# Side-chain requirements of a minibinder for a DUF5615 domain

The site on this bacterial DUF5615 domain-containing protein poses a mixed chemical problem. Its strands carry hydrophobic side chains alongside arginines and lysines, so a binder meets both a nonpolar surface and charges that are costly to remove from water. All structures and binding effects described here come from computation rather than experiment.

Target sequence: MSFLRRSWKKLRIVVDENVDYRIMKYLRNEGFNIISVLEDYRSISDQAVLSLAKEKGALILTEDKDFGGWVFSYKEKNIGIIFLRYKPNEIKEISHTLLRLLQKYGSALTKKFTVIRANKIRIRELL

Starting 86-residue minibinder: NLKEETKERMKKKLRKAMEKSAEQYNATPEMKAEMKKFLKEAQKKADKLEITEEMTNPTSLSYLFALVNLESDLDDKIDDYIAKVQ

Predicted structure:
């Protein structure tokens, strides 16, 4: 039933290659429009990922540990980013938390800087 | 100086993050004491940061990413601790 909101049909999510593939598959199975860097572009720079997200009007989904690389890339754009912090045994939990976030906020996330854990969400407005 | 102000701003944000977690978990005094130890560790890391001129602007991405990284480490320690005691 998550697909009943019209904003979900138009929301695109660029998933960085370091995000566990099971999370990407979960979102795709829930009906989200996923652009997988791993599947479609191989290893590309953080700047290239940002450029791709801009071109597609998409959110970026990435792991928190890549913060350093994103400083340079994000400086040029104001694009919503979701950073995931999780352990290997938390894949199911983080996937469910992420689903709830996307369902609750939808396209509003394009203006936010969000960090998600299995059991915690911290959201910050961009500028 | 602006770099010292930046460190103090980060430390204040870290304290507020810890306080929000304590409220979220209905922390006992014993739990709060342990969370304060994690807070002091995170604040020590903030004191050791190399603050660039860009980071002195709190709307800059450099500041935001540095703060988020510190908050994430603090949240990891708090959440791991809470999982053990609850």
């Amino acid at each position: 039933m998550s697909f009943l909101r019209r904003s979900w049909k138009k929301l695109r999510i660029v998933v960085d290659e370091n995000v566990d593939y099971r999370i990407m598959k979960y979102l795709r199975n829930e009906g989200f429009n996923i652009i997988s860097v791993l599947e479609d572009y191989r290893s590309i720079s953080d700047q290239a990922v940002l450029s791709l997200a801009k071109e597609k009007g998409a959110l970026i989904l990435t792991e928190d540990k890549d913060f350093g690389g994103w400083v340079f890339s994000y400086k040029e754009k104001n694009i919503g980013i979701i950073f995931l912090r999780y352990k290997p045994n938390e894949i199911k939990e983080i996937s469910h938390t992420l689903l709830r976030l996307l369902q609750k906020y939808g396209s509003a996330l394009t203006k936010k800087f969000t960090v998600i854990r299995a059991n915690k969400i911290r959201i910050r407005e961009l500028l | 100086n602006l770099k010292e102000e930046t460190k103090e701003r980060m430390k204040k944000k870290l304290r507020k993050a810890m306080e929000k977690s304590a409220e979220q978990y209905n922390a006992t005094p014993e739990m709060k004491a342990e969370m304060k130890k994690f807070l002091k560790e995170a604040q020590k890391k903030a004191d050791k940061l190399e603050i660039t001129e860009e980071m002195t602007n709190p709307t800059s991405l450099s500041y935001l990413f540095a703060l988020v990284n510190l908050e994430s480490d603090l949240d990891d320690k708090i959440d791991d601790y809470i999982a053990k005691v609850q």

The binder initially engages the site mainly through helix 3, with further contacts from helix 1 and a loop. Each candidate is built from, and compared with, the best design so far.

## 1. S72D/D75L

Binder Ser72 makes a backbone hydrogen bond with target Arg117, while binder Asp75 pairs with target Lys120 and Arg122. With both changed, predicted affinity is about level, and the starting design stays. The binder shifts, its Asp72 forming salt bridges with target Arg85, Arg122 and Arg124 while the leucine rests against Arg122. The new charge pairs may offset those lost.

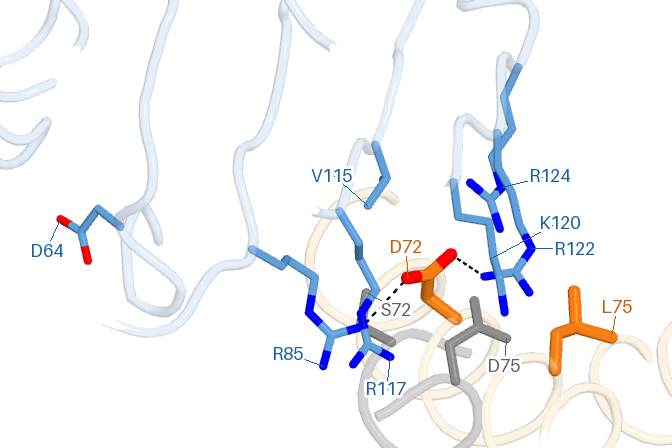
S72D/D75L near target Arg85, Lys120, Arg122 and Arg124, with old side chains gray, new ones orange and target residues blue. Dashes in these pictures mark polar contacts in a single prediction; the description keeps to bonds found in a majority of the models.

## 2. V68A

Val68, in binder helix 3, lies against target Phe67, Phe113 and Arg124. Alanine is predicted to strengthen binding greatly and is carried forward. It contacts target Phe83 and Phe113, and binder Leu61 now reaches Phe113 too. The smaller side chain probably lets the helix settle onto the aromatic patch.

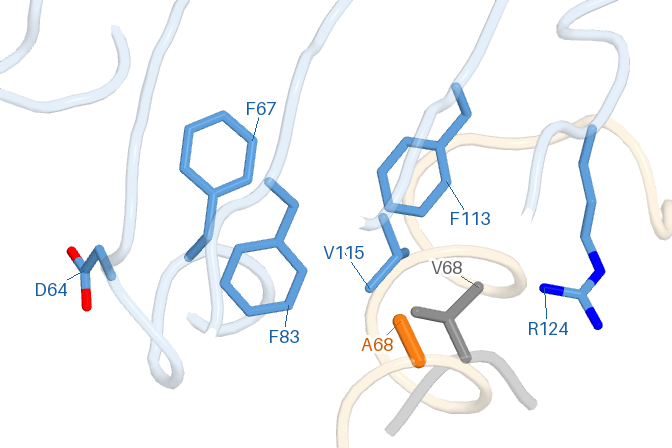
V68A among target Phe67, Phe83 and Phe113.

## 3. E54V/N69V

Binder Glu54, in a loop, touches target Lys75, and binder Asn69 hydrogen-bonds to the backbone of target Lys65. This candidate comes out far behind in the prediction. It cannot be placed reliably on the target. Valine's side chain cannot make that hydrogen bond, although either change could be responsible.

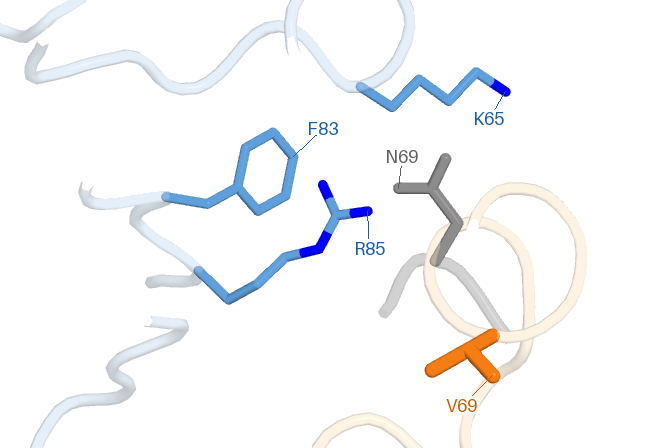
N69V beside target Lys65, Phe83 and Arg85.

## 4. L61S/E71Y

Binder Leu61 covers target Ile81, Phe113 and Leu126, while binder Glu71 pairs with target Arg122 and Arg124. Predicted affinity falls sharply. No dependable binding arrangement emerges, plausibly because a hydrophobic anchor and a complementary charge disappear together.

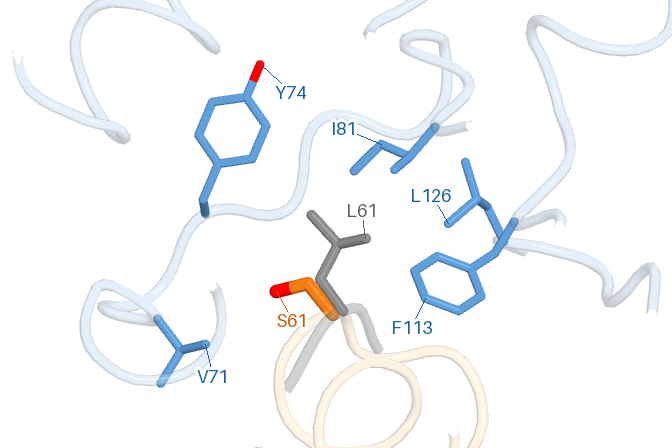
L61S, overlaid on the earlier pose, near target Ile81, Phe113 and Leu126.

## 5. L64S/D75E

Binder Leu64 contacts target Phe113 and Arg124, and binder Asp75 bridges target Arg117, Lys120 and Arg122. The result is a large predicted loss. In a shifted pose, the serine has no stable partner and the glutamate pairs with target Arg122 and Arg124. Lost hydrophobic cover and rearranged charge pairs may both contribute.

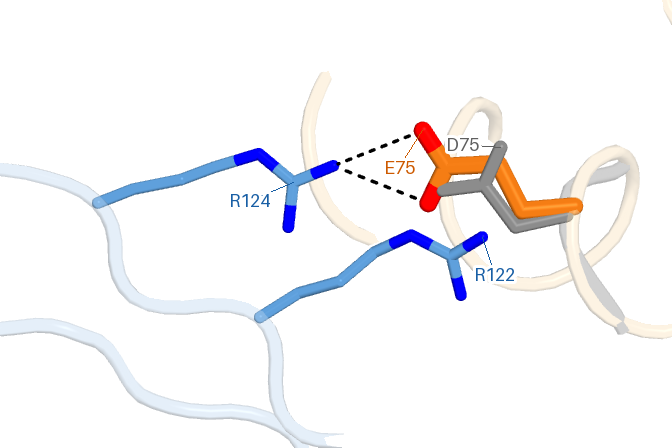
D75E near target Arg122 and Arg124, with the binders superimposed.

## 6. F65V/L67Y

Binder Phe65 sits among target Phe67, Ile81, Phe83 and Phe113, whereas binder Leu67 only grazes target Arg124. These changes are predicted to weaken binding severely. The binder moves, and the valine meets target Gly68, Val71 and Phe72, while the tyrosine remains peripheral. Valine may be too short to fill the original site.

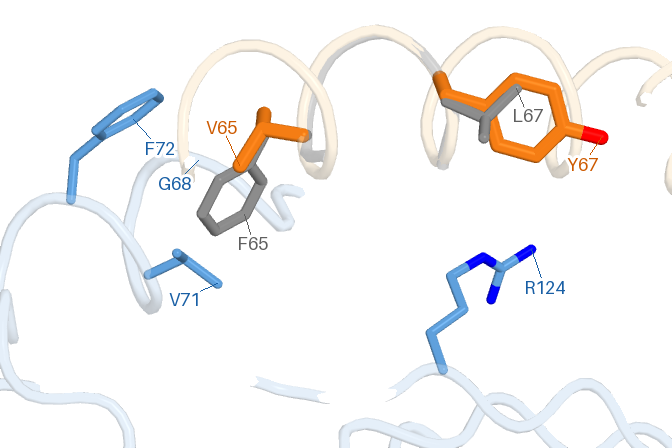
F65V/L67Y near target Val71, Phe72 and Arg124, with the binders superimposed.

## 7. E54N/F65M

Binder Glu54 leans on target Lys75, and binder Phe65 occupies the aromatic patch. The candidate comes out ahead in the prediction and becomes the best design so far. The methionine retains target Phe67, Phe83 and Phe113, and the asparagine brushes target Phe72 and Ser73. Binder Thr59 gains a backbone hydrogen bond with target Leu127. Methionine's flexibility may ease packing, but neither change is tested alone.

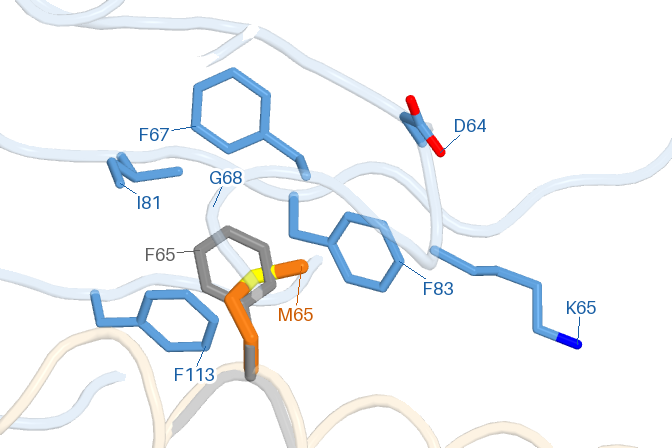
F65M among target Phe67, Ile81, Phe83 and Phe113.

## 8. S62V/L67D

Binder Ser62 lightly touches target Gly69, Val71 and Phe72, as binder Leu67 does target Arg124. Predicted affinity falls steeply. The model finds no convincing placement, and such slight original contacts do not explain why. Both replacements are relatively poor helix formers, which might unsettle helix 3.

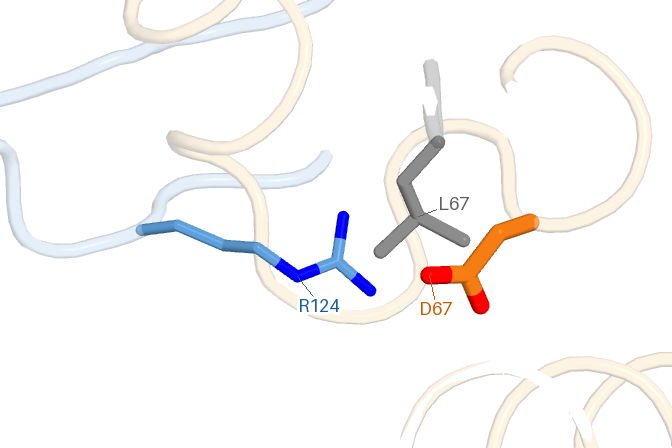
L67D, overlaid on the earlier pose, beside target Arg124.

## 9. K13W/A68V

Lys13, in binder helix 1, skims target Arg124, and binder Ala68 contacts target Phe113. A large predicted loss follows. The tryptophan lies against Arg124 and the valine against target Phe113 and Val115, but the backbone bond to target Leu127 disappears. Crowding at binder position 68 would agree with candidate 2, though tryptophan may add its own cost.

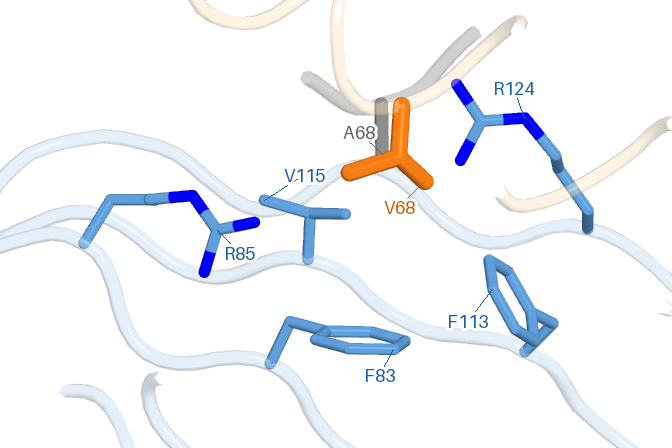
A68V near target Phe83, Phe113 and Val115.

## 10. Y25T/D75Y

Binder Tyr25 hydrogen-bonds to target Asn119, and binder Asp75 pairs with target Arg117, Lys120 and Arg122. In the prediction, this candidate comes out far behind. Its position on the target is uncertain. Putting a bulky neutral ring among three positive charges is a likely penalty, inseparable here from the effect of Y25T.

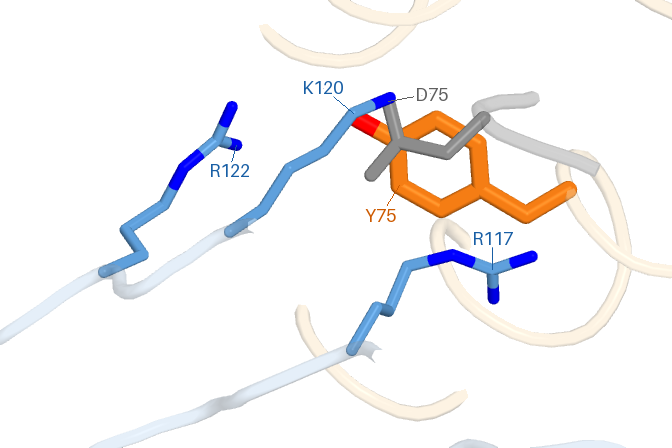
D75Y facing target Arg117, Lys120 and Arg122.

## 11. N54T/N57G

In the binder loop, Asn54 brushes target Phe72 and Ser73, while Asn57 has no lasting partner. The pair is predicted to weaken binding. Neither new residue holds a target contact, and binder Thr59 loses its hydrogen bond to target Leu127, as binder Leu64 loses contact with target Leu126. Loop shape may therefore matter indirectly.

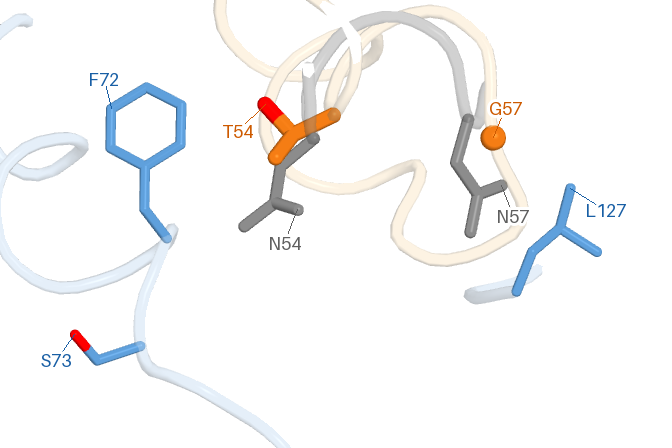
N54T/N57G with target Phe72, Ser73 and Leu127.

## 12. N54E/T59N

Binder Asn54 lies by target Phe72 and Ser73, and binder Thr59 bonds to target Leu127 backbone to backbone. Predicted affinity falls. That bond survives and the glutamate still grazes Phe72, so local contacts offer little explanation. Farther off, binder Asp79 loses its salt bridge with target Lys120.

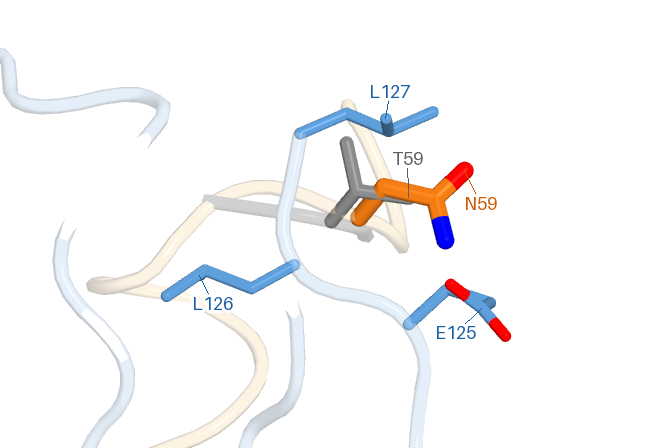
T59N beside target Glu125, Leu126 and Leu127.

## 13. D75E

Binder Asp75, paired with target Arg117, Lys120 and Arg122, is lengthened by one carbon. This gives a predicted loss. All three salt bridges persist, but binder Tyr25, Asn69 and Asp79 lose interactions with target Asn119, Lys65 and Lys120, respectively. The longer acid may nudge other parts of the interface out of place.

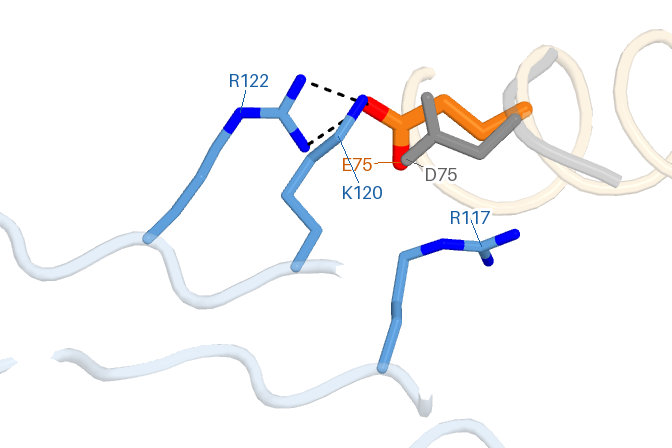
D75E among target Arg117, Lys120 and Arg122.

## 14. Q24E/S62A

Binder Gln24 skirts target Asn119 and Lys120, and binder Ser62 skirts target Gly69, Val71 and Phe72. Predicted binding is essentially unchanged, and neither change is kept. The alanine rests on Val71, while the glutamate approaches Lys120 without a salt bridge, apparently adding little.

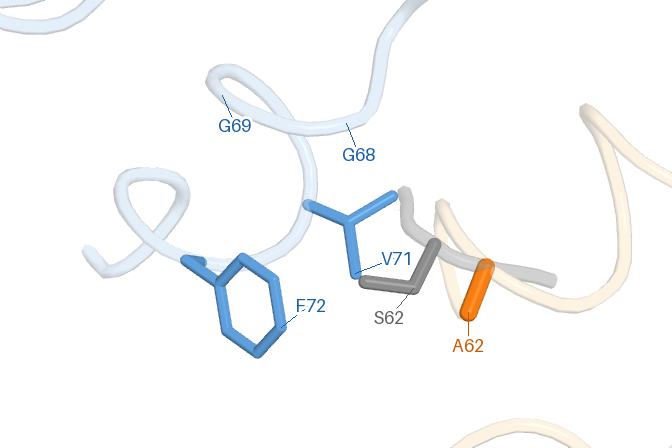
S62A near target Gly69, Val71 and Phe72.

## 15. E71Q

Binder Glu71 touches target Arg122 and forms a salt bridge with target Arg124. Glutamine is predicted to weaken binding greatly. It scarcely reaches Arg124, and binder Asp76 also loses its bridge to target Arg85. Because the two side chains are similar in size, the charge is probably what matters.

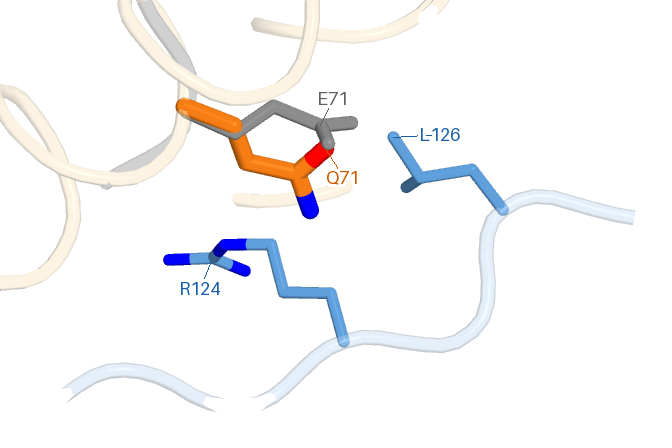
E71Q near target Arg124 and Leu126, with the binders superimposed.

## 16. E71V/D79N

Binder Glu71 pairs with target Arg124, and binder Asp79 with target Arg117 and Lys120. Neutralizing both brings a large predicted loss. The binder shifts, leaving both new residues with only glancing contacts. This fits the need for charge at position 71, while the share of D79N remains unknown.

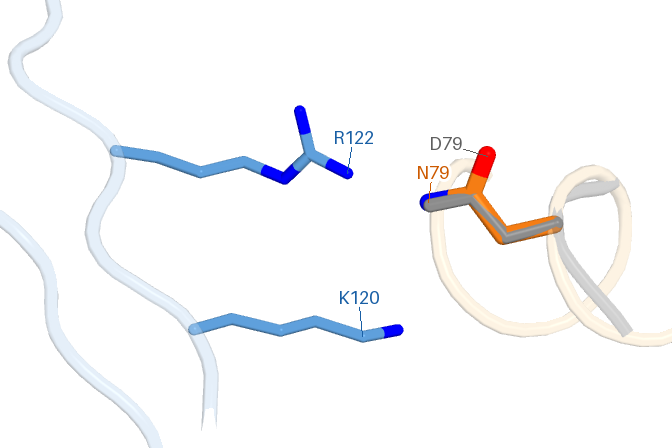
D79N near target Lys120 and Arg122, with the binders superimposed.

## 17. D76Q

Binder Asp76 bridges target Arg85 and Arg117. Glutamine comes out behind in the prediction. It only brushes target Lys87 and Arg117, suggesting that a neutral amide cannot replace this acid either.

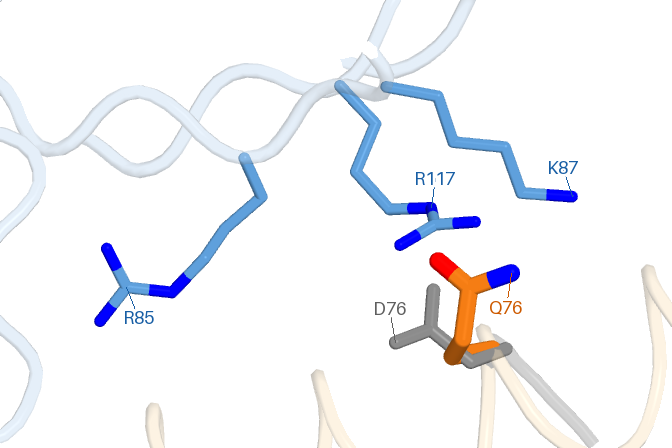
D76Q beside target Arg85, Lys87 and Arg117.

## 18. K20E/D75E

Lys20, in binder helix 1, has no persistent target contact, while binder Asp75 pairs with target Arg117, Lys120 and Arg122. Predicted affinity rises, and both changes are kept. Binder Glu20 adds a salt bridge to Arg122, and binder Glu75 retains all three partners. Since D75E alone is unfavorable in this same background, K20E probably supplies the gain by turning a like charge into a complementary one.

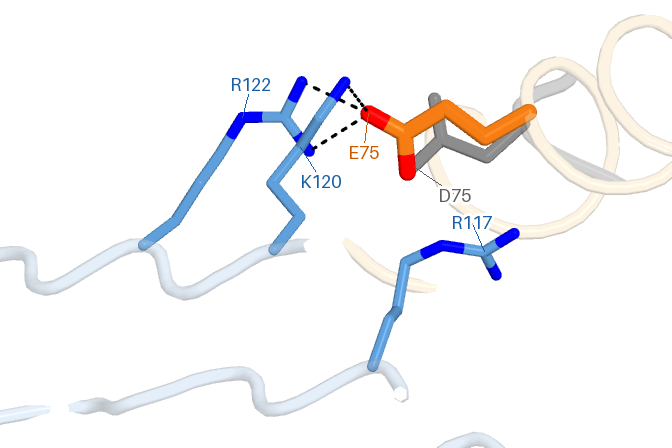
D75E with target Arg117, Lys120 and Arg122.

## What the predictions favor

Candidate 18 is the best design overall. It carries K20E/E54N/F65M/V68A/D75E and comes out far ahead of the start in the prediction, with a confidently modelled interface.

Final sequence: NLKEETKERMKKKLRKAMEESAEQYNATPEMKAEMKKFLKEAQKKADKLEITENMTNPTSLSYLMALANLESDLEDKIDDYIAKVQ

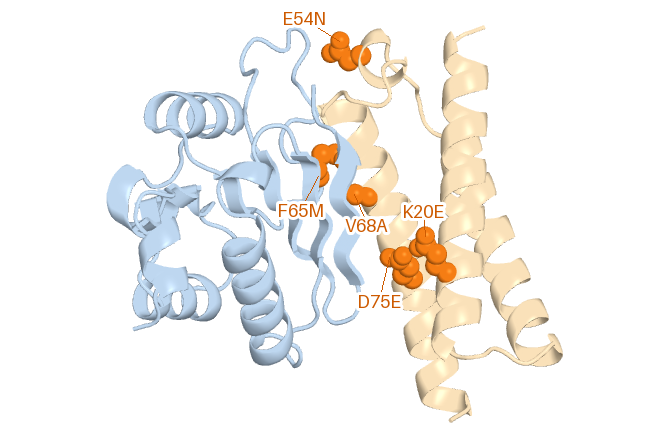
The final complex, with the target pale blue, the binder pale orange and side chains that differ from the start as orange spheres.

The predictions favor a helix that is hydrophobic at one end and acidic at the other. Binder Leu61, Leu64, Met65 and Ala68 cover the patch around target Phe113. Position 68 does better with a small side chain, while 61, 64 and 65 appear to need larger nonpolar ones, judging from paired changes.

Acids at binder positions 71, 75 and 76 meet target Arg85, Arg117, Lys120, Arg122 and Arg124, supported by binder Glu20, Asp73, Asp79 and Asp80. The evidence for charge is most direct at 71 and 76, and glutamate at 75 is favored only alongside Glu20. The predictions argue against neutralizing these central acids, enlarging position 68, shortening the other hydrophobic anchors, or disturbing the loop that pairs with target Leu127.